Student: We start from an 82-residue minibinder against the regulatory protein RecX from Serratia.

The target sequence is: MISYCYQHNWLDDRRFANSFIASRSRKGYGAQRIRSELMQKGVDKEIVQDALAECEIDWCEQAREIALRKFGDPLPVEWKEKAKVLRYLLYRGFFQEEIQSIYRDFAQ

The starting binder is: GLSPEEKAEEDRRIIASYANQAVSMARSLIRENGKAGIFEFFSIVANILQEAALEYNIDQDIVEEYQEKSFDAGLEVIERNQ

In silico complex, binder last:
């Protein structure tokens, strides 16, 4: 009974994490933010790590999409405005590497 | 344990300490690299504050408040040096 209950709870937590990741990514949040939110909801650290590692979300493309939605197309070219894009994406919880892919496009 | 208000006050104290430490440590990136260092500055600050939030289970609204203050501090350093 206890072993079955723990196994069942882990499956429920993994399903919750998968659904949460999909929902939050559609709302424009990055993996860093989603990890923090899941752990604060009490989902085990290893379940969160596995769910994020196995999801098929292109975080670089997500960062680009949210930046275009917030700041328009084309994205800003002046350095102070580029810095606003960076701080916004960090606020949304994207990693530096994901944001730098957008920054390289700015430099061109 | 702590009441919600006492928890929030303690969390602010903790995250403020990490924010001051992160800004102090990362200011040299700006001084060495100028505005080219701002992206690394923001990234280091965000990483430090998010790791502290996980360690101490600090609410993301509080983390965001101090992250924004720290980013403003970095921009001020750049503007002052120009």

How does it sit?

Tutor: All the structures and binding outcomes here are computed, not measured. The binder presents its second and third helices. On helix 2, Phe39 and Phe42 rest against target Leu86, Ala46 meets target Leu90, and Glu51 forms a salt bridge with target Arg35. On helix 3, Glu68, Phe71 and Asp72 gather around target Arg87, while Glu64 pairs with target Arg33. The backbone of the connecting loop hydrogen-bonds to target Gln40.

Student: Would the binder mutations F42Q, D72E and L75K disrupt binding?

Tutor: Yes, predicted binding is severely disrupted. Phe42 normally lies against target Leu86 and Arg87, and both Asp72 and Leu75 lie near that arginine. This candidate has no reliable placement, so I can only infer that losing a hydrophobic ring, or bringing lysine near a positive charge, is costly.

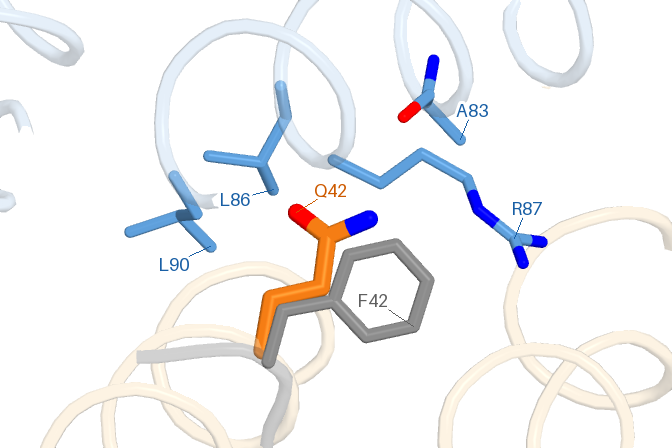
F42Q is overlaid on the earlier pose near target Ala83, Leu86, Arg87 and Leu90, with the old side chain gray, the new one orange and the target's residues blue. In every panel, a dashed line is a polar contact in that particular model; some don't hold up in repeat predictions, and the text doesn't count them.

Student: Could I38L, S43A and D59T give the binder a tighter hold?

Tutor: Yes, a tighter hold is predicted, and all three are carried forward. The contacts hardly explain it: Ala43 meets target Gln96 as serine does, and binder positions 38 and 59 still only graze the target. Alanine and leucine favor helices more than the residues they replace, which may steady helix 2.

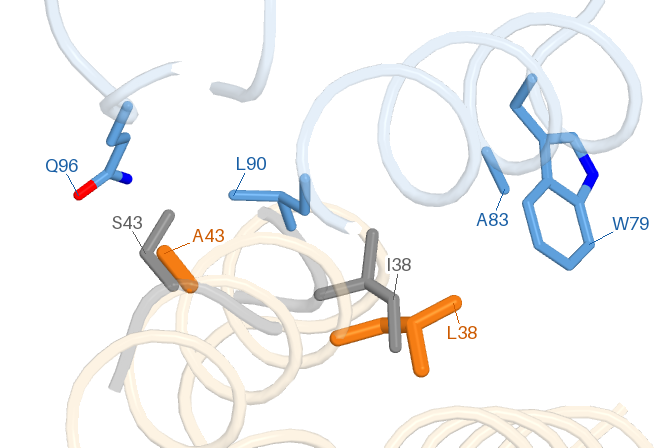
S43A and I38L are shown with target Trp79, Ala83, Leu90 and Gln96.

Student: Do Q50F and L54V reduce the binder's affinity?

Tutor: No, predicted affinity increases, making this the best design so far. Phe50 gives up glutamine's hydrogen bond to target Ser36 but spreads across target Gln32, Arg33 and Gly93. Val54 keeps leucine's contacts with target Ser36 and Met39. The ring may bury more surface, or valine may fit better.

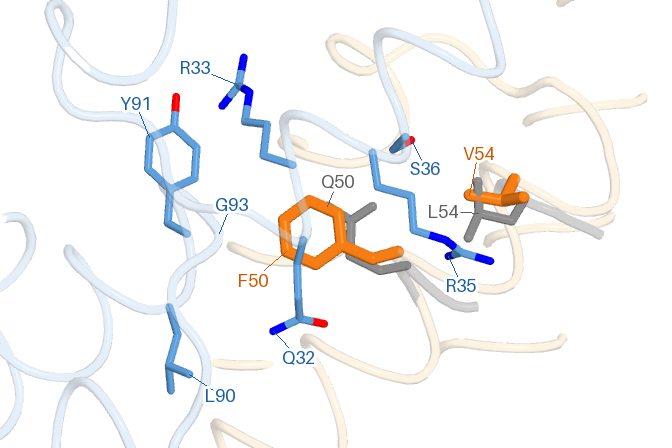
Q50F and L54V appear among target Gln32, Arg33, Ser36 and Gly93.

Student: In which direction do A53L and F71I push binding?

Tutor: Sharply downward in the prediction, with no dependable bound arrangement. Ala53 ordinarily just brushes target Ser36 and Gln40, and Phe71 lies against target Arg87. Leucine might crowd the first site, while isoleucine lacks the flat aromatic face that suits arginine.

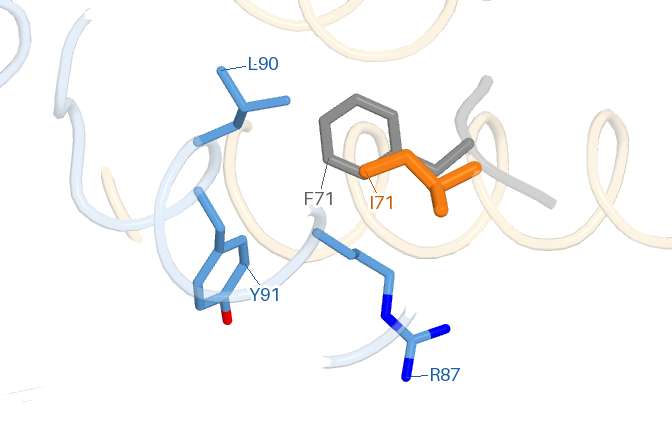
F71I is shown beside target Arg87, Leu90 and Tyr91.

Student: Would F39L with F50Q disrupt binding?

Tutor: No, modelled binding looks undisturbed, though the pair isn't kept. Leu39 retains most of the ring's partners, including target Leu86 and Ile99, so an aliphatic side chain seems adequate there. Gln50 covers less surface but recovers its hydrogen bond to target Ser36. Opposing effects could also be cancelling.

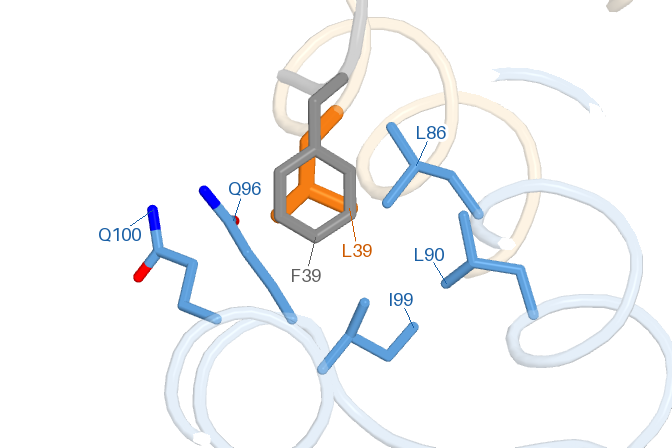
F39L faces target Leu86, Leu90, Gln96, Ile99 and Gln100.

Student: Could K35L and F71L tighten the hold?

Tutor: No, the computed hold is far looser. Leu35 still meets target Trp79 and Leu71 still meets target Arg87, although the binder's Phe42 loses contact with that arginine. Such modest shifts explain little, but both candidates that replace Phe71 fare badly, suggesting that its ring matters.

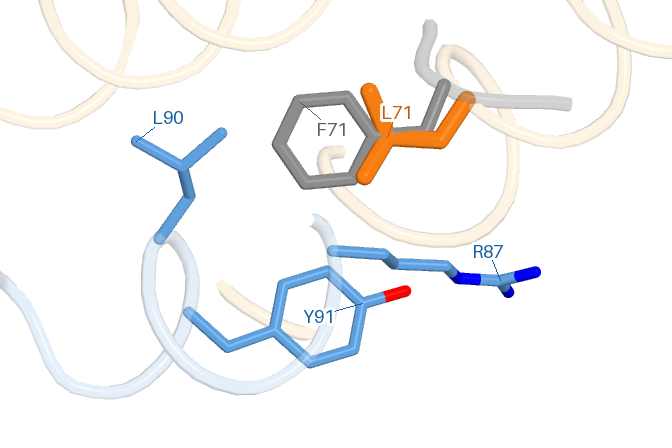
F71L sits by target Arg87, Leu90 and Tyr91.

Student: Do F42E, I58M and T59H reduce affinity?

Tutor: Yes, predicted affinity falls steeply, and no trustworthy pose emerges. Phe42 covers target Ala83, Arg87 and Leu90 in the best design so far, and burying a carboxylate on that largely nonpolar patch is probably expensive. The loop mutations, near target Gln40, may contribute too.

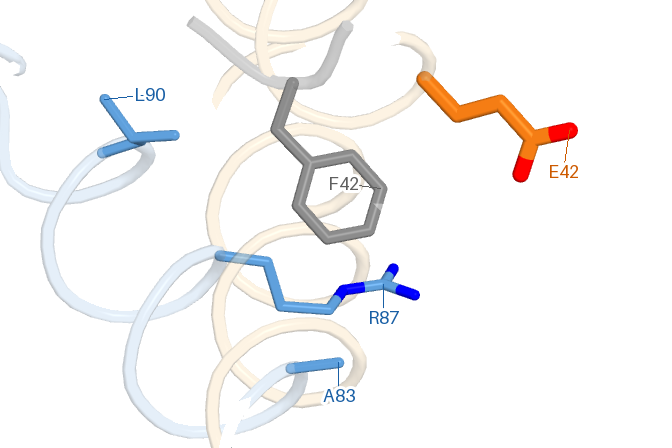
F42E is superimposed on the earlier pose, with target Ala83, Arg87 and Leu90.

Student: Which way do A53N and T59A push binding?

Tutor: Downward, by the prediction. Asn53 turns a glancing contact with target Gln40 into a hydrogen bond, while Ala59 stays as peripheral as threonine. However, the binder's Gln60 loses its contacts with target Ser36 and Glu37. A new hydrogen bond may not repay what is disturbed nearby.

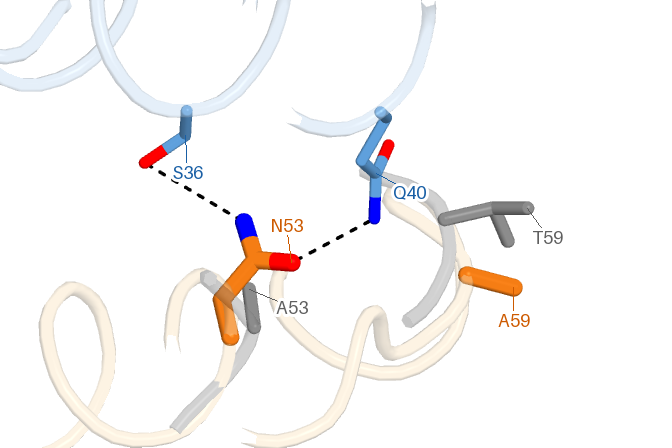
A53N and T59A are shown with target Ser36 and Gln40.

Student: Would F39D, N57Y and E68D disrupt binding?

Tutor: Yes, modelled binding suffers badly, leaving no credible placement. Phe39 normally occupies a patch that includes target Leu86, Leu90 and Ile99, which would plausibly reject a short, charged aspartate. I can't separate that from adding tyrosine near target Gln40 or shortening the acid paired with target Arg87.

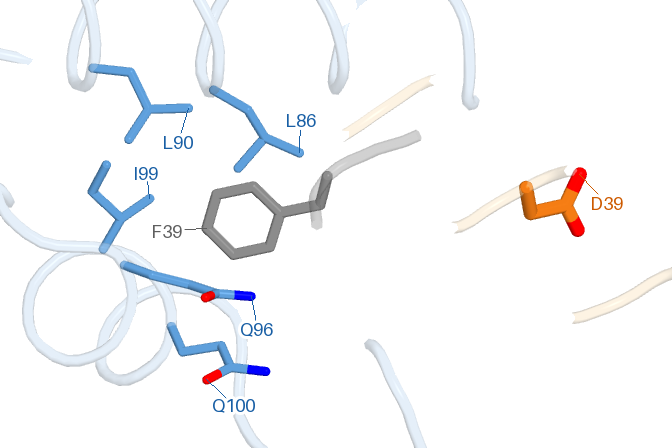
F39D is laid onto the earlier pose beside target Leu86, Leu90, Gln96, Ile99 and Gln100.

Student: Could Q60L and E68D give a tighter hold?

Tutor: Yes, the predicted hold is tighter, and both mutations stay. Leu60 loses glutamine's hydrogen bond to target Ser36 but still lies along target Arg33 and Glu37, whose carbon stems may suit it. Asp68 preserves the salt bridge to target Arg87. That makes E68D a less likely cause of the previous candidate's drop.

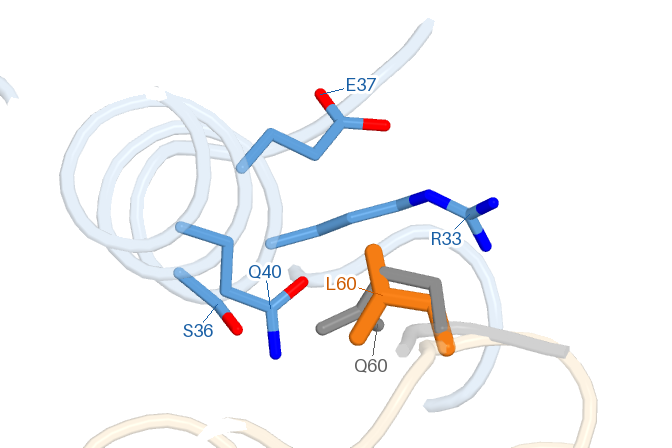
Q60L appears with target Arg33, Ser36, Glu37 and Gln40.

Student: Do F42L, E51H and E64V lower affinity?

Tutor: Yes, computed affinity decreases. Leu42 keeps target Leu86 but no longer reaches target Ala83 or Arg87. His51 and Val64 forfeit the salt bridges to target Arg35 and Arg33, respectively. Reduced packing and lost charge pairing could each be responsible.

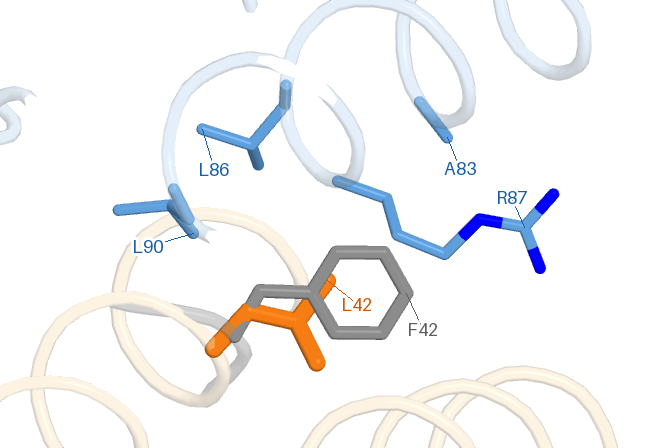
F42L is shown against target Ala83, Leu86, Arg87 and Leu90.

Student: In which direction do K35I and F42A move binding?

Tutor: Far downward, as modelled. Ile35 meets target Trp79 just as lysine does. Ala42, however, abandons the ring's contacts with target Ala83, Leu86 and Arg87, and the binder's Ala43 and Ala46 come away from target Leu90. Removing the ring probably leaves a gap in the interface.

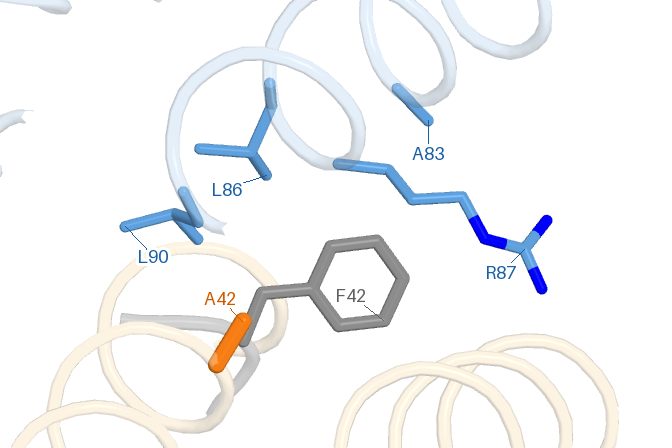
F42A is drawn with target Ala83, Leu86, Arg87 and Leu90.

Student: Would reverting with F50Q and V54L disrupt binding?

Tutor: Yes, predicted binding is greatly weakened. Gln50 keeps target Gln32 but loses target Arg33 and Gly93, this time without a compensating hydrogen bond. Leu54 has the same partners as valine. This supports Phe50 and Val54 as a pair, though F50Q is tolerated alongside F39L, so the ring can't take sole credit.

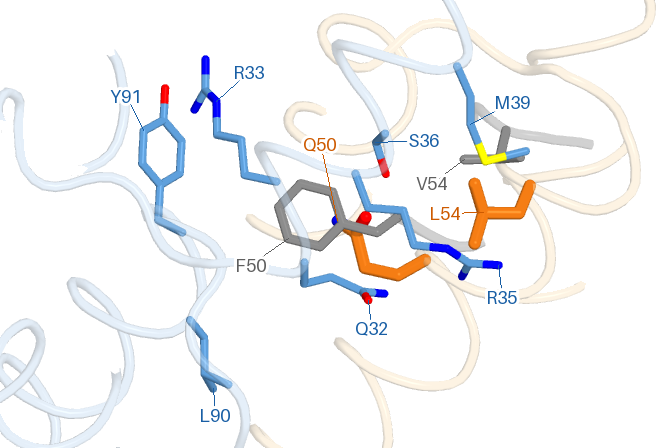
F50Q and V54L appear near target Gln32, Arg33, Ser36 and Met39.

Student: Could L38H, F39N and N47S strengthen the hold?

Tutor: No, a much looser hold is expected. His38 gains contact with target Trp79, but Asn39 keeps only target Leu86 from a patch that here includes target Ala83, Phe106 and Ala107. Ser47 also drops asparagine's hydrogen bond to target Gln32. Again, a polar residue at binder position 39 is a plausible liability.

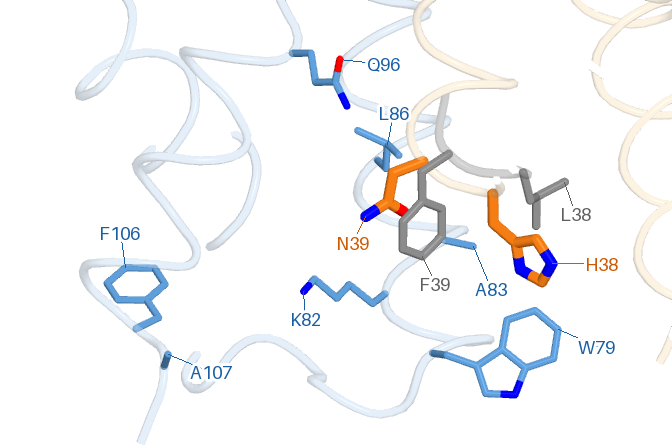
F39N and L38H are shown with target Trp79, Ala83, Leu86, Phe106 and Ala107.

Student: Do E40P and E51W reduce affinity?

Tutor: Yes, affinity is predicted to decrease. Trp51 loses the salt bridge to target Arg35 and finds no lasting partner. Pro40, like the glutamate it replaces, only skims target Gln96, but proline may distort helix 2, and the neighboring Phe39 does change partners.

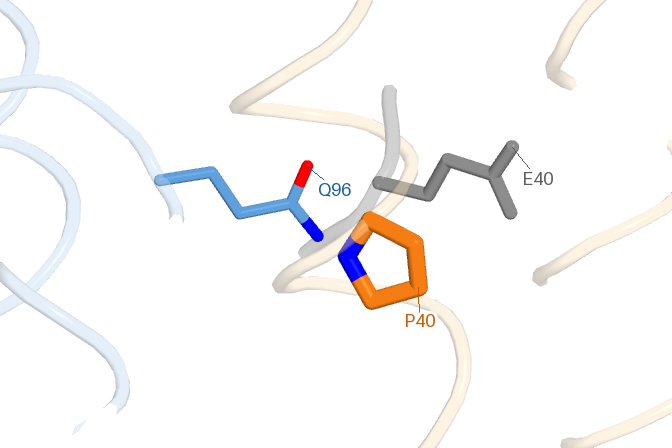
E40P is shown next to target Gln96.

Student: Which way do K35P, F39L and E64G push binding?

Tutor: Upward in the prediction, giving a new best design so far. Pro35 retains contact with target Trp79, and proline is often comfortable near a helix's start. Leu39 keeps target Leu86 and shifts onto target Gln96, Ile99 and Gln100. The binder's Leu38 and Phe42 settle against target Trp79 and Leu90, respectively. Gly64 sacrifices the salt bridge to target Arg33 and the hydrogen bond to target Tyr91, so these appear dispensable here, perhaps offset by better seating of helix 2.

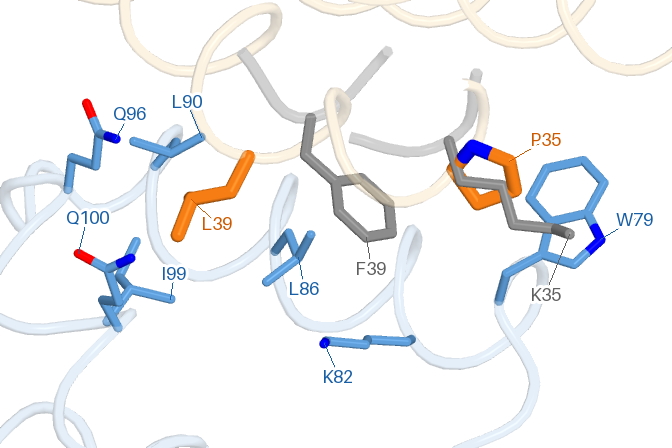
F39L and K35P appear with target Trp79, Leu86, Gln96, Ile99 and Gln100.

Student: Would N47L, L60E and E79D disrupt binding?

Tutor: No, computed binding looks about the same, and they aren't adopted. Leu47 loses the hydrogen bond to target Gln32, and Asp79 withdraws from target Trp79. Glu60 trades leucine's packing for hydrogen bonds to target Ser36 and Gln40, which may balance those losses.

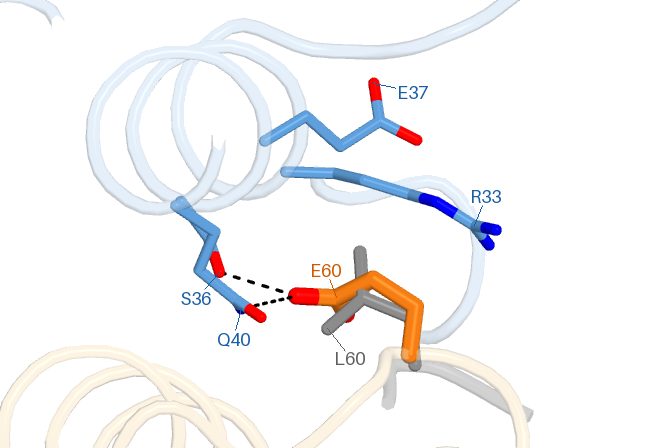
L60E sits among target Arg33, Ser36, Glu37 and Gln40.

Student: Could L29P, A46S and A53S give a tighter hold?

Tutor: No, the predicted hold stays similar, so nothing is carried forward. Binder position 29, on helix 1, has no consistent target contact either way. Ser46 still meets target Leu90, and Ser53 keeps the backbone hydrogen bond to target Gln40. Serine is probably small enough to stand in for either alanine.

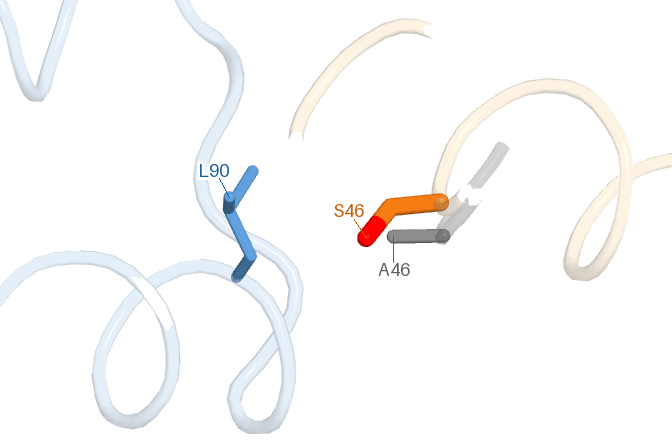
A46S is shown against target Leu90.

Student: Do P35K and D72W reduce affinity?

Tutor: Yes, modelled affinity decreases. Lys35 touches target Trp79 as proline does, but Trp72 gives up the salt bridge to target Arg87 and gains nothing stable. The binder's Asp68 also loses its backbone hydrogen bond to that arginine. Weaker pairing there is a likely cause, although losing proline may matter too.

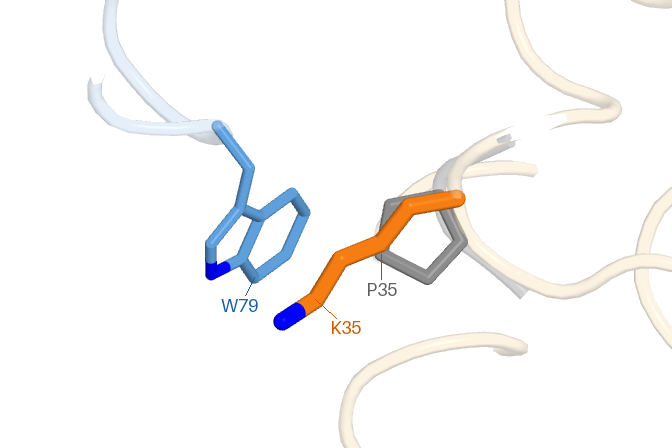
P35K is drawn beside target Trp79.

Student: Which design comes out best overall?

Tutor: The one carrying K35P, I38L, F39L, S43A, Q50F, L54V, D59T, Q60L, E64G and E68D. It is predicted to bind far better than the start, with a confidently modelled interface.

Its sequence is: GLSPEEKAEEDRRIIASYANQAVSMARSLIRENGPAGLLEFFAIVANILFEAAVEYNITLDIVGEYQDKSFDAGLEVIERNQ

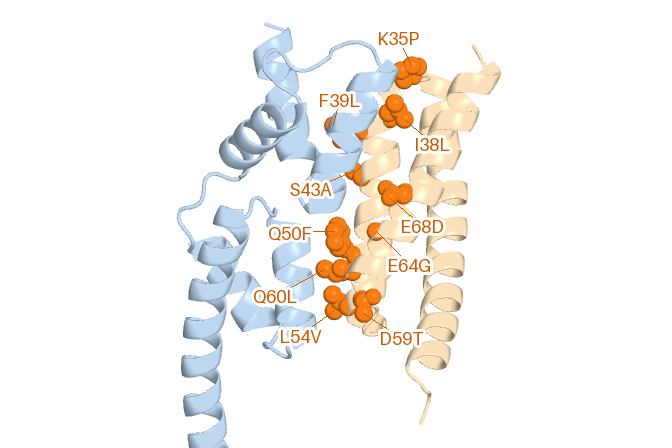
The whole final complex shows the target in pale blue and the binder in pale orange, with side chains that differ from the start as orange spheres.

Student: So what does this target want from a binder?

Tutor: The mutations come in groups, so individual preferences are inferences. The predictions favor hydrophobic cover for the patch around target Leu86 and Leu90, supplied by the binder's Phe42, leucine or phenylalanine at 39, and small residues at 43 and 46. Around target Arg87, they favor the binder's aromatic Phe71 and acids at 68 and 72. Along the target helix running from Gln32 to Gln40, they favor the binder's Phe50 with Val54, Leu60, and Glu51 for its salt bridge.

They disfavor shrinking or charging binder position 42, making 39 polar, replacing the ring at 71, and removing the acids at 51 or 72. Proline looks acceptable at 35 but risky at 40, deeper in the helix. Hydrogen bonds to target Ser36 and the salt bridge to target Arg33 appear negotiable, provided the hydrophobic packing and the grip on target Arg87 remain.